# Mutations in a nanobody designed against ClpB

The target was the ATP-dependent Clp protease ATP-binding subunit ClpB from Bacillota.

Target sequence: MKLFRIQSKEEKRLDEIIGRLQMNLSNNYKDSAQANLAELRETYDEMCSQGKLKEKPKTEYGLKLAVYAEKLKGYSHKDQKPYWH

Starting nanobody, numbered sequentially along the chain: EVQLVESGGGLVQPGGSLRLSCAASGFTFSRYFDSWVRQAPGKGLEWVATIIYVIGSTWYVDSVKGRFTISRDNAKKSLYLQMNSLRAEDTAVYYCARDSADDIQSFFNLNLKHRGQGTLVTVSS

This is the structural model for those sequences.
Amino acid sequence: MKLFRIQSKEEKRLDEIIGRLQMNLSNNYKDSAQANLAELRETYDEMCSQGKLKEKPKTEYGLKLAVYAEKLKGYSHKDQKPYWH
Amino acid sequence: EVQLVESGGGLVQPGGSLRLSCAASGFTFSRYFDSWVRQAPGKGLEWVATIIYVIGSTWYVDSVKGRFTISRDNAKKSLYLQMNSLRAEDTAVYYCARDSADDIQSFFNLNLKHRGQGTLVTVSS
């Protein structure tokens, strides 16, 4: 029997949310991307509080959440710039 | 033009310390994150640490937590990695990298668009 083979269901769920976030970002769907980020943050925080993420995936997904949060701040600011030229 | 220049590598005994520096110039955007990655002889790139510019939050790979500290001096446009309690497995070429928050996927694949030439750290008796 393989003792260590596939991602946990928690990691798969986080990856699914990230996949939707990436798709909405690539399509410039600002509100949907923000909703995906909020969902990712809530899901990640819940999993951490319940001890459902081992240390390595906790670090990896935490970094991804932080980087996407930073991107969406810049994305929001860029979307407010006028296109005058 | 953008430049990243690493320095501070060398030969050190196990248990020793080194401080790596990375001088950054030519970058004009305010939303980015800085990282250290390393490549051990004959191995692929391994992510080591990241600092995100807005709040300065820091992230580390498990194998270096409690031993390495990433930091930044905005006035000197410099990134640092303080490495304590060094082990033989820390032997690698260390690169600093800067990634825009707009190109996140390249970073997660370690396909770094802006990195320096690297500085060699050898931990050996």
């Amino acid at each position: 029997m393989k003792l260590f083979r596939i991602q946990s269901k928690e990691e798969k769920r986080l990856d699914e949310i990230i996949g939707r976030l990436q798709m909405n970002l690539s399509n410039n769907y600002k509100d949907s991307a923000q909703a995906n980020l909020a969902e990712l943050r809530e899901t990640y925080d819940e999993m951490c509080s319940q001890g459902k993420l081992k240390e390595k995936p906790k670090t990896e997904y935490g970094l991804k959440l932080a980087v996407y949060a930073e991107k969406l701040k810049g994305y929001s600011h860029k979307d407010q710039k006028p296109y005058w030229h | 033009e953008v430049q990243l220049v690493e320095s501070g590598g060398g030969l050190v005994q196990p248990g020793g310390s080194l401080r790596l520096s990375c001088a950054a110039s030519g970058f004009t955007f305010s939303r980015y994150f800085d990282s250290w990655v390393r490549q051990a002889p004959g191995k692929g790139l391994e992510w080591v640490a990241t600092i995100i510019y807005v709040i300065g939050s820091t992230w580390y790979v498990d194998s270096v937590k409690g031993r390495f500290t990433i930091s930044r001096d905005n006035a000197k446009k410099s990134l640092y990695l303080q490495m304590n309690s060094l082990r033989a497995e820390d032997t690698a070429v260390y690169y600093c990298a800067r990634d825009s928050a707009d190109d996140i996927q390249s970073f997660f694949n370690l396909n770094l668009k802006h990195r320096g030439q690297g500085t060699l750290v050898t931990v050996s008796s």

All structures and effects on binding described here were predicted by computation, and none was measured.

## Round 1: W59T

W59T replaced the nanobody's CDR2 Trp59, which lay against target Gly62, Leu63 and Ala66. With threonine in place, predicted binding was worse. No reliable complex was obtained, but the small glycine and alanine probably left a flat helical surface suited to a broad ring.

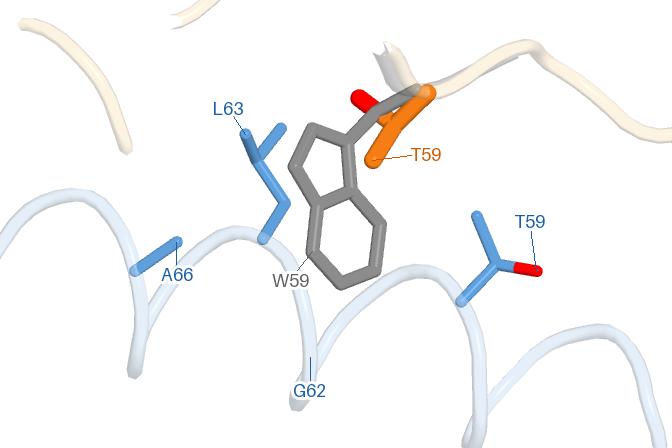
W59T is overlaid on the parent pose beside target Gly62, Leu63 and Ala66, with the old side chain gray, the new one orange and target residues blue. Here and below, any dashes link polar atoms that lie close in one sampled model; the text counts only contacts that most of the models share.

## Round 2: F33G+F108Y

These mutations changed CDR1 Phe33, which touched target Val67, and CDR3 Phe108, which touched target Lys64, Val67 and Tyr68. The pair appeared detrimental to modelled binding. The variant could not be placed with confidence, and the effects of removing one ring and hydroxylating the other could not be separated.

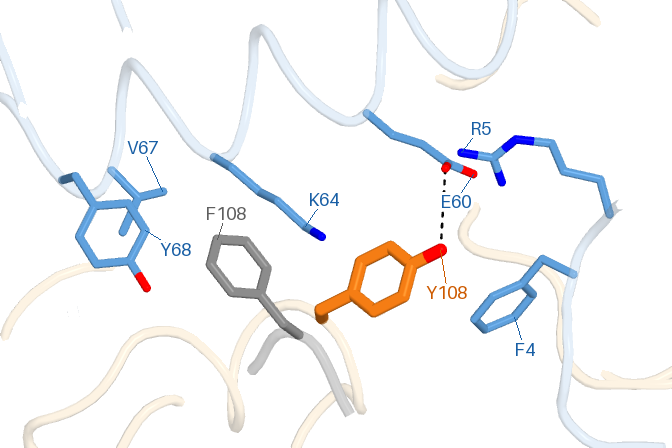
F108Y is shown with target Lys64, Val67 and Tyr68.

## Round 3: W59I

W59I put a branched aliphatic residue where tryptophan had covered target Gly62, Leu63 and Ala66. Expected affinity moved downward. The binding geometry was again uncertain, but the result suggested that hydrophobicity alone could not replace the indole.

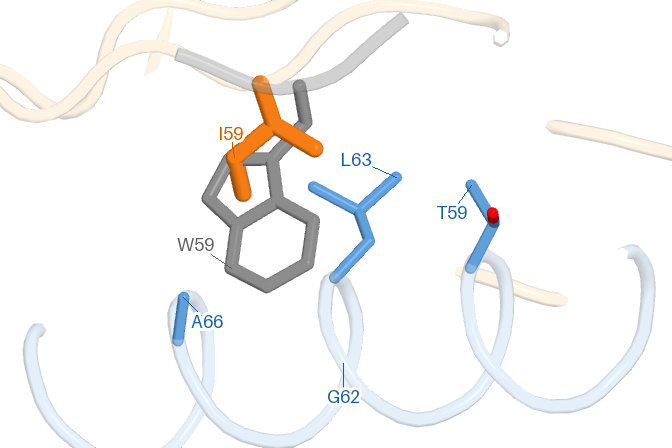
W59I is shown with target Gly62, Leu63 and Ala66.

## Round 4: D102S

D102S removed the CDR3 carboxylate that formed salt bridges with target Lys71 and Lys78. The computed outcome was flat, and the parent sequence was kept. Ser102 made no stable contact, and the nanobody shifted, its Tyr32 meeting target Lys71 as its Phe107 left target Leu63. The salt bridges seemed dispensable, perhaps because water competes well for such charges.

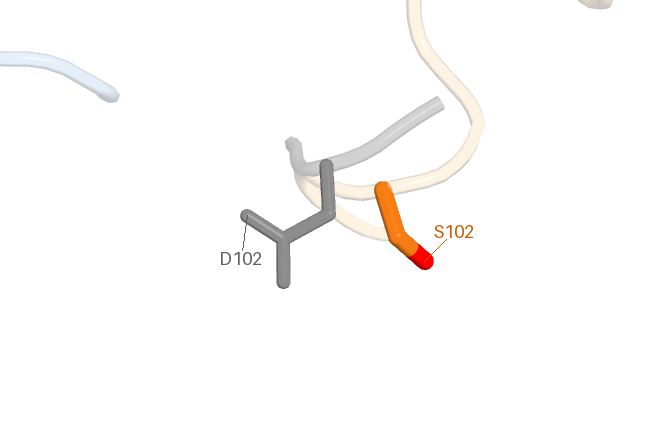
D102S is shown with the parent overlaid on the new pose and no target residue near enough to draw.

## Round 5: I52L+I104P

This pair altered CDR2 Ile52, which contacted target Ala66 and Glu70, and CDR3 Ile104, which contacted target Val67 and Tyr68. In silico, affinity was on par with the parent sequence, and neither mutation was retained. In a shifted pose, Leu52 kept the same partners, while Pro104 moved to target Leu25 and Ser26 and made a backbone hydrogen bond to Gln22. Nanobody Asp103 gained a backbone hydrogen bond to target Lys71. The new contacts may have offset those lost.

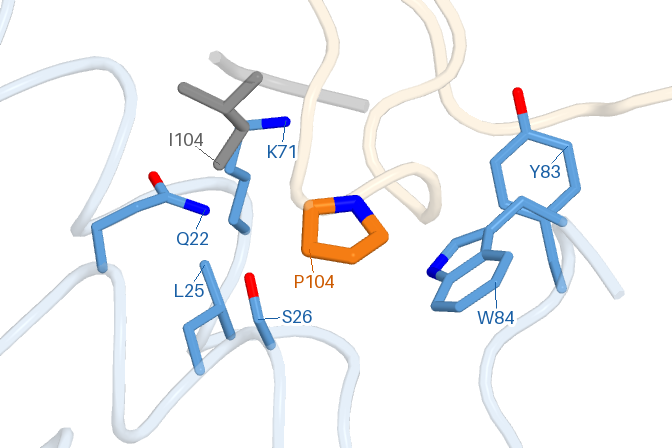
I104P is shown near target Gln22, Leu25 and Ser26, with the parent overlaid on the new pose.

## Round 6: W59Y+I104P

Tyrosine replaced the tryptophan over target Gly62, Leu63 and Ala66, and proline replaced the isoleucine on target Val67 and Tyr68. The prediction was no appreciable difference, so the parent sequence stood. The pose shifted, leaving Tyr59 touching only target Leu63 and Pro104 with a backbone hydrogen bond to target Gln22. Nanobody Phe33 reached target Glu70 and Lys71, and nanobody Asp62 left the like-charged target Glu55, possibly compensating for the smaller ring.

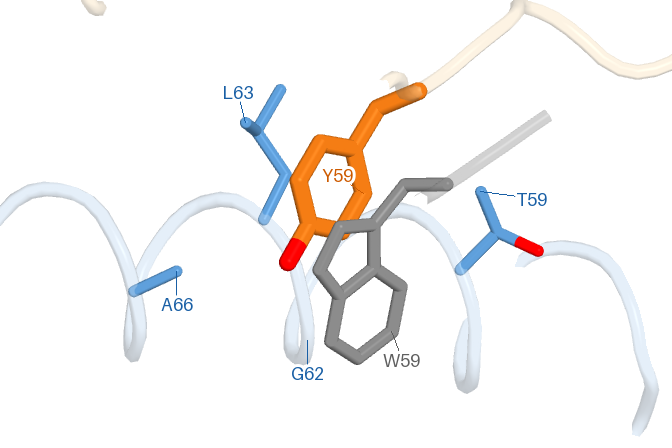
W59Y is shown with target Gly62, Leu63 and Ala66.

## Round 7: W59F+F108Y

Two nanobody aromatics were exchanged: Trp59, over target Gly62, Leu63 and Ala66, and Phe108, against target Lys64, Val67 and Tyr68. With both mutations in place, the nanobody was predicted to bind less well. No dependable structure emerged to explain the decline or assign it to either change.

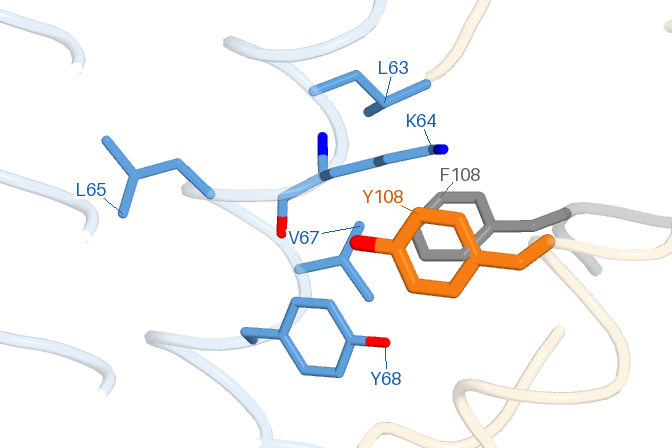
F108Y is overlaid on the parent pose beside target Lys64, Val67 and Tyr68.

## Round 8: I55S+A101L

These mutations changed CDR2 Ile55, which had no persistent target contact, and CDR3 Ala101, which touched target Lys71. The pair appeared highly beneficial to predicted binding, and the variant became the parent sequence.

Leu101 rested against target Glu70 and Lys71 and made a backbone hydrogen bond to the latter, while Ser55 grazed target Glu70 and Lys73. Nanobody Arg31 gained contact with target Lys71, and nanobody Asp62 hydrogen-bonded to target Thr59 and the Lys56 backbone. Leucine plausibly covered the aliphatic stems of the charged residues, and serine may have suited their polar surroundings, but neither mutation was tested alone.

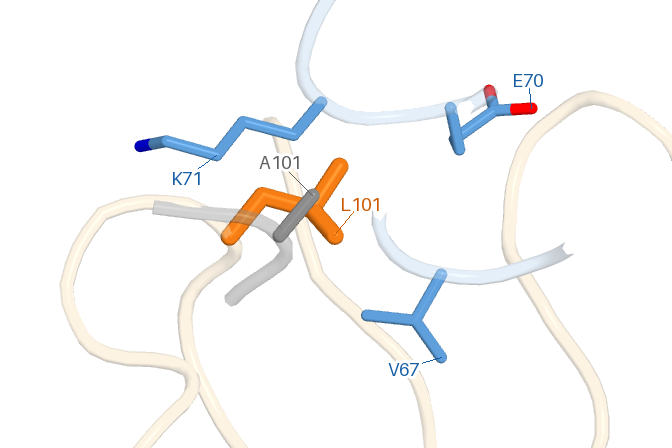
A101L is shown with target Val67, Glu70 and Lys71.

## Round 9: I104F

I104F enlarged a CDR3 residue that now touched target Val67, Tyr68 and Lys71. Expected affinity moved upward, and the mutation was carried forward. Phe104 kept the same partners, although nanobody Gln105 lost a hydrogen bond to target Gln22. The ring probably filled this largely nonpolar patch more completely.

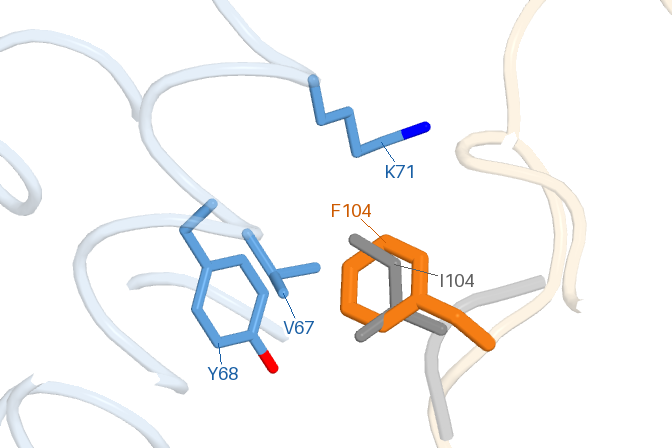
I104F is shown with target Val67, Tyr68 and Lys71.

## Round 10: R31N+W59Y

R31N shortened CDR1 Arg31, which lay against target Lys71 and hydrogen-bonded to the backbone of Glu70 and Lys71. W59Y reduced the ring over target Gly62, Leu63 and Ala66. Against the parent sequence, the computed outcome was strongly negative. Asn31 had no lasting contact, and Tyr59 touched only target Ala66. Hydrogen bonds from nanobody Asp62 to target Thr59 and from nanobody Leu101 to target Lys71 also disappeared, suggesting a looser hold at both ends of the helix.

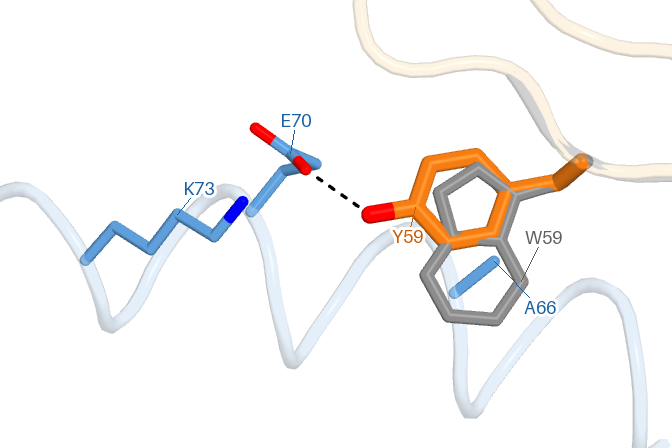
W59Y is shown near target Ala66, Glu70 and Lys73, with the parent overlaid on the new pose.

## Round 11: S55G+F108P

This pair replaced nanobody Ser55, which brushed target Glu70 and Lys73, and Phe108, then against target Lys64 and Val67. The prediction was weaker binding. Gly55 made no stable contact, and Pro108 touched target Leu63 and Val67. CDR3 gained contacts elsewhere, but nanobody Arg31 lost target Lys71 and nanobody Phe33 lost target Val67. The missing side chains or altered backbone flexibility could have been responsible.

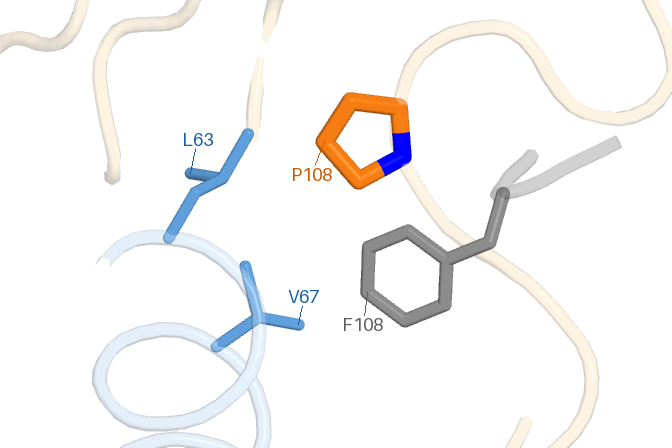
F108P is shown near target Leu63 and Val67, with the parent overlaid on the new pose.

## Round 12: F33P

F33P removed the CDR1 aromatic ring from target Val67. In silico, affinity declined sharply relative to the parent sequence. Pro33 had no steady partner, and the nanobody shifted. Its Val54 and Ser55 gained contacts with target Glu70, but its Arg31 lost hold of Glu70 and Lys71. Proline may have both removed packing and distorted the loop.

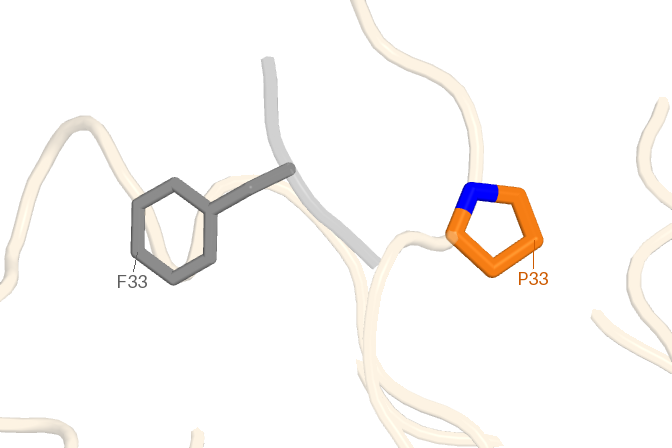
F33P is shown with the parent overlaid on the new pose and no target residue near enough to draw.

## Round 13: F33W

F33W enlarged the same ring on target Val67. With tryptophan in place, predicted binding was about the same, and the parent sequence was kept. Trp33 still touched that valine. Gains elsewhere, including a salt bridge from nanobody Lys65 to target Glu55, accompanied losses such as the contact of nanobody Arg31 with target Lys71. Either aromatic residue seemed adequate.

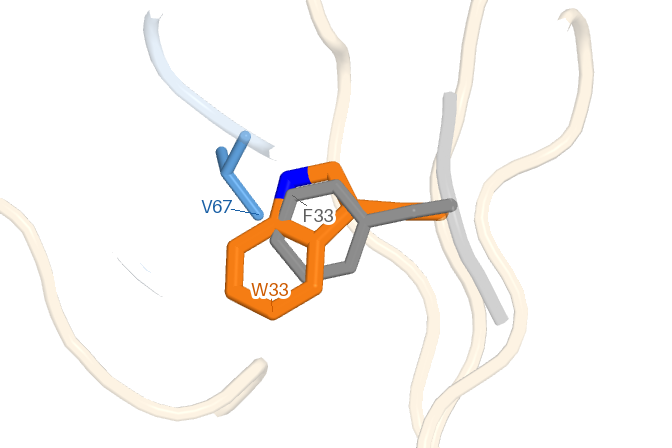
F33W is shown with target Val67.

## Round 14: R31G

R31G deleted the side chain that reached the backbone of target Glu70 and Lys71. It appeared highly detrimental to modelled binding. Gly31 made no persistent contact, and the pose shifted. Despite new contacts elsewhere, nanobody Asp62 and Leu101 lost their hydrogen bonds to the target. Arginine probably anchored the end of the helix, where backbone carbonyls are typically exposed, with a reach that glycine and asparagine lacked.

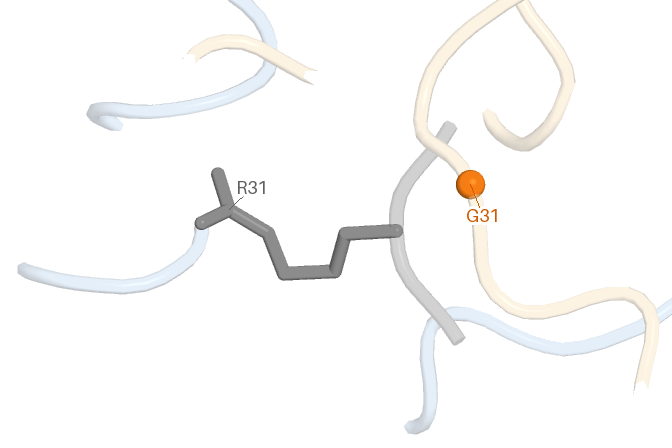
R31G is shown with the parent overlaid on the new pose and no target residue near enough to draw.

## Round 15: W59Y

W59Y alone replaced the indole over target Gly62, Leu63 and Ala66. Expected affinity moved downward. Tyr59 retained target Leu63 and Ala66 but lost Gly62, while nanobody Gln105 gained a hydrogen bond to target Tyr68. The smaller ring apparently covered the patch less fully, a cost that I104P may have masked in round 6.

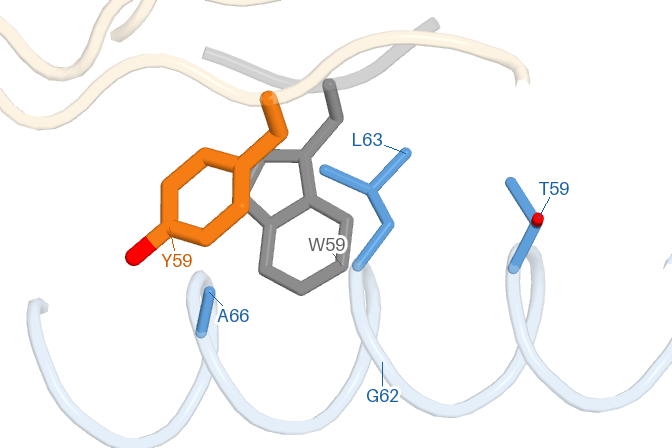
W59Y is shown with target Gly62, Leu63 and Ala66.

## Round 16: I52L

I52L moved the branch point of a CDR2 side chain touching target Ala66, Val67 and Glu70. The computed outcome was positive for binding, and the mutation was retained. Leu52 kept those partners, while neighbouring Tyr53 and Val54 gained backbone hydrogen bonds to target Glu70, against which Val54 also packed. Leucine may have let the loop settle closer. No such benefit had shown alongside I104P in the starting sequence.

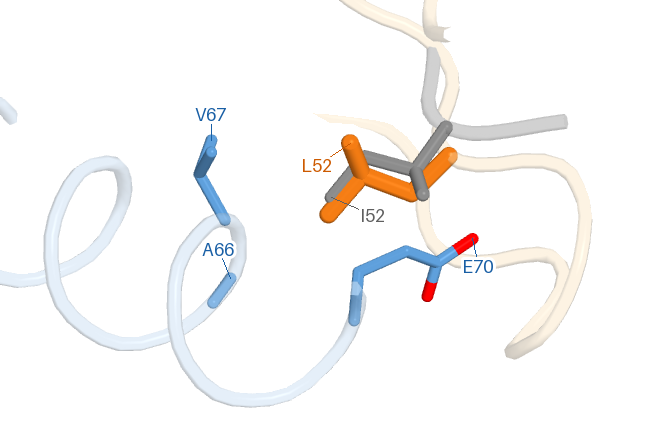
I52L is shown with target Ala66, Val67 and Glu70.

## I52L+I55S+A101L+I104F

The best design carried these four mutations, had a confidently modelled interface and was predicted to bind far better than the start.

Final sequence: EVQLVESGGGLVQPGGSLRLSCAASGFTFSRYFDSWVRQAPGKGLEWVATILYVSGSTWYVDSVKGRFTISRDNAKKSLYLQMNSLRAEDTAVYYCARDSLDDFQSFFNLNLKHRGQGTLVTVSS

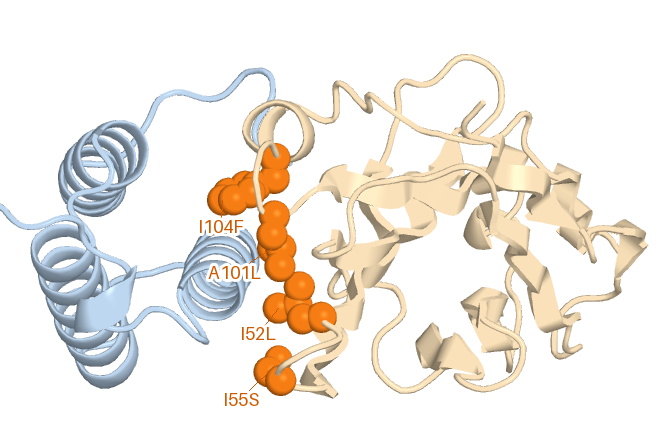
The final complex is shown with the target pale blue, the nanobody pale orange and the mutated side chains as orange spheres.

Overall, the predictions favored broad nonpolar coverage of the target helix from Gly62 to Lys71, with hydrogen bonds at its C-terminal end. On the nanobody, this meant tryptophan at 59, arginine at 31, leucine at 52, phenylalanine at 104, and phenylalanine or tryptophan at 33. Ser55 and Leu101 were favored as a pair. Phe108 seemed worth keeping, although it was only changed alongside other residues, whereas the charge of Asp102 was dispensable in the starting design. The predictions argued against shrinking Trp59 or Arg31 and against proline at position 33.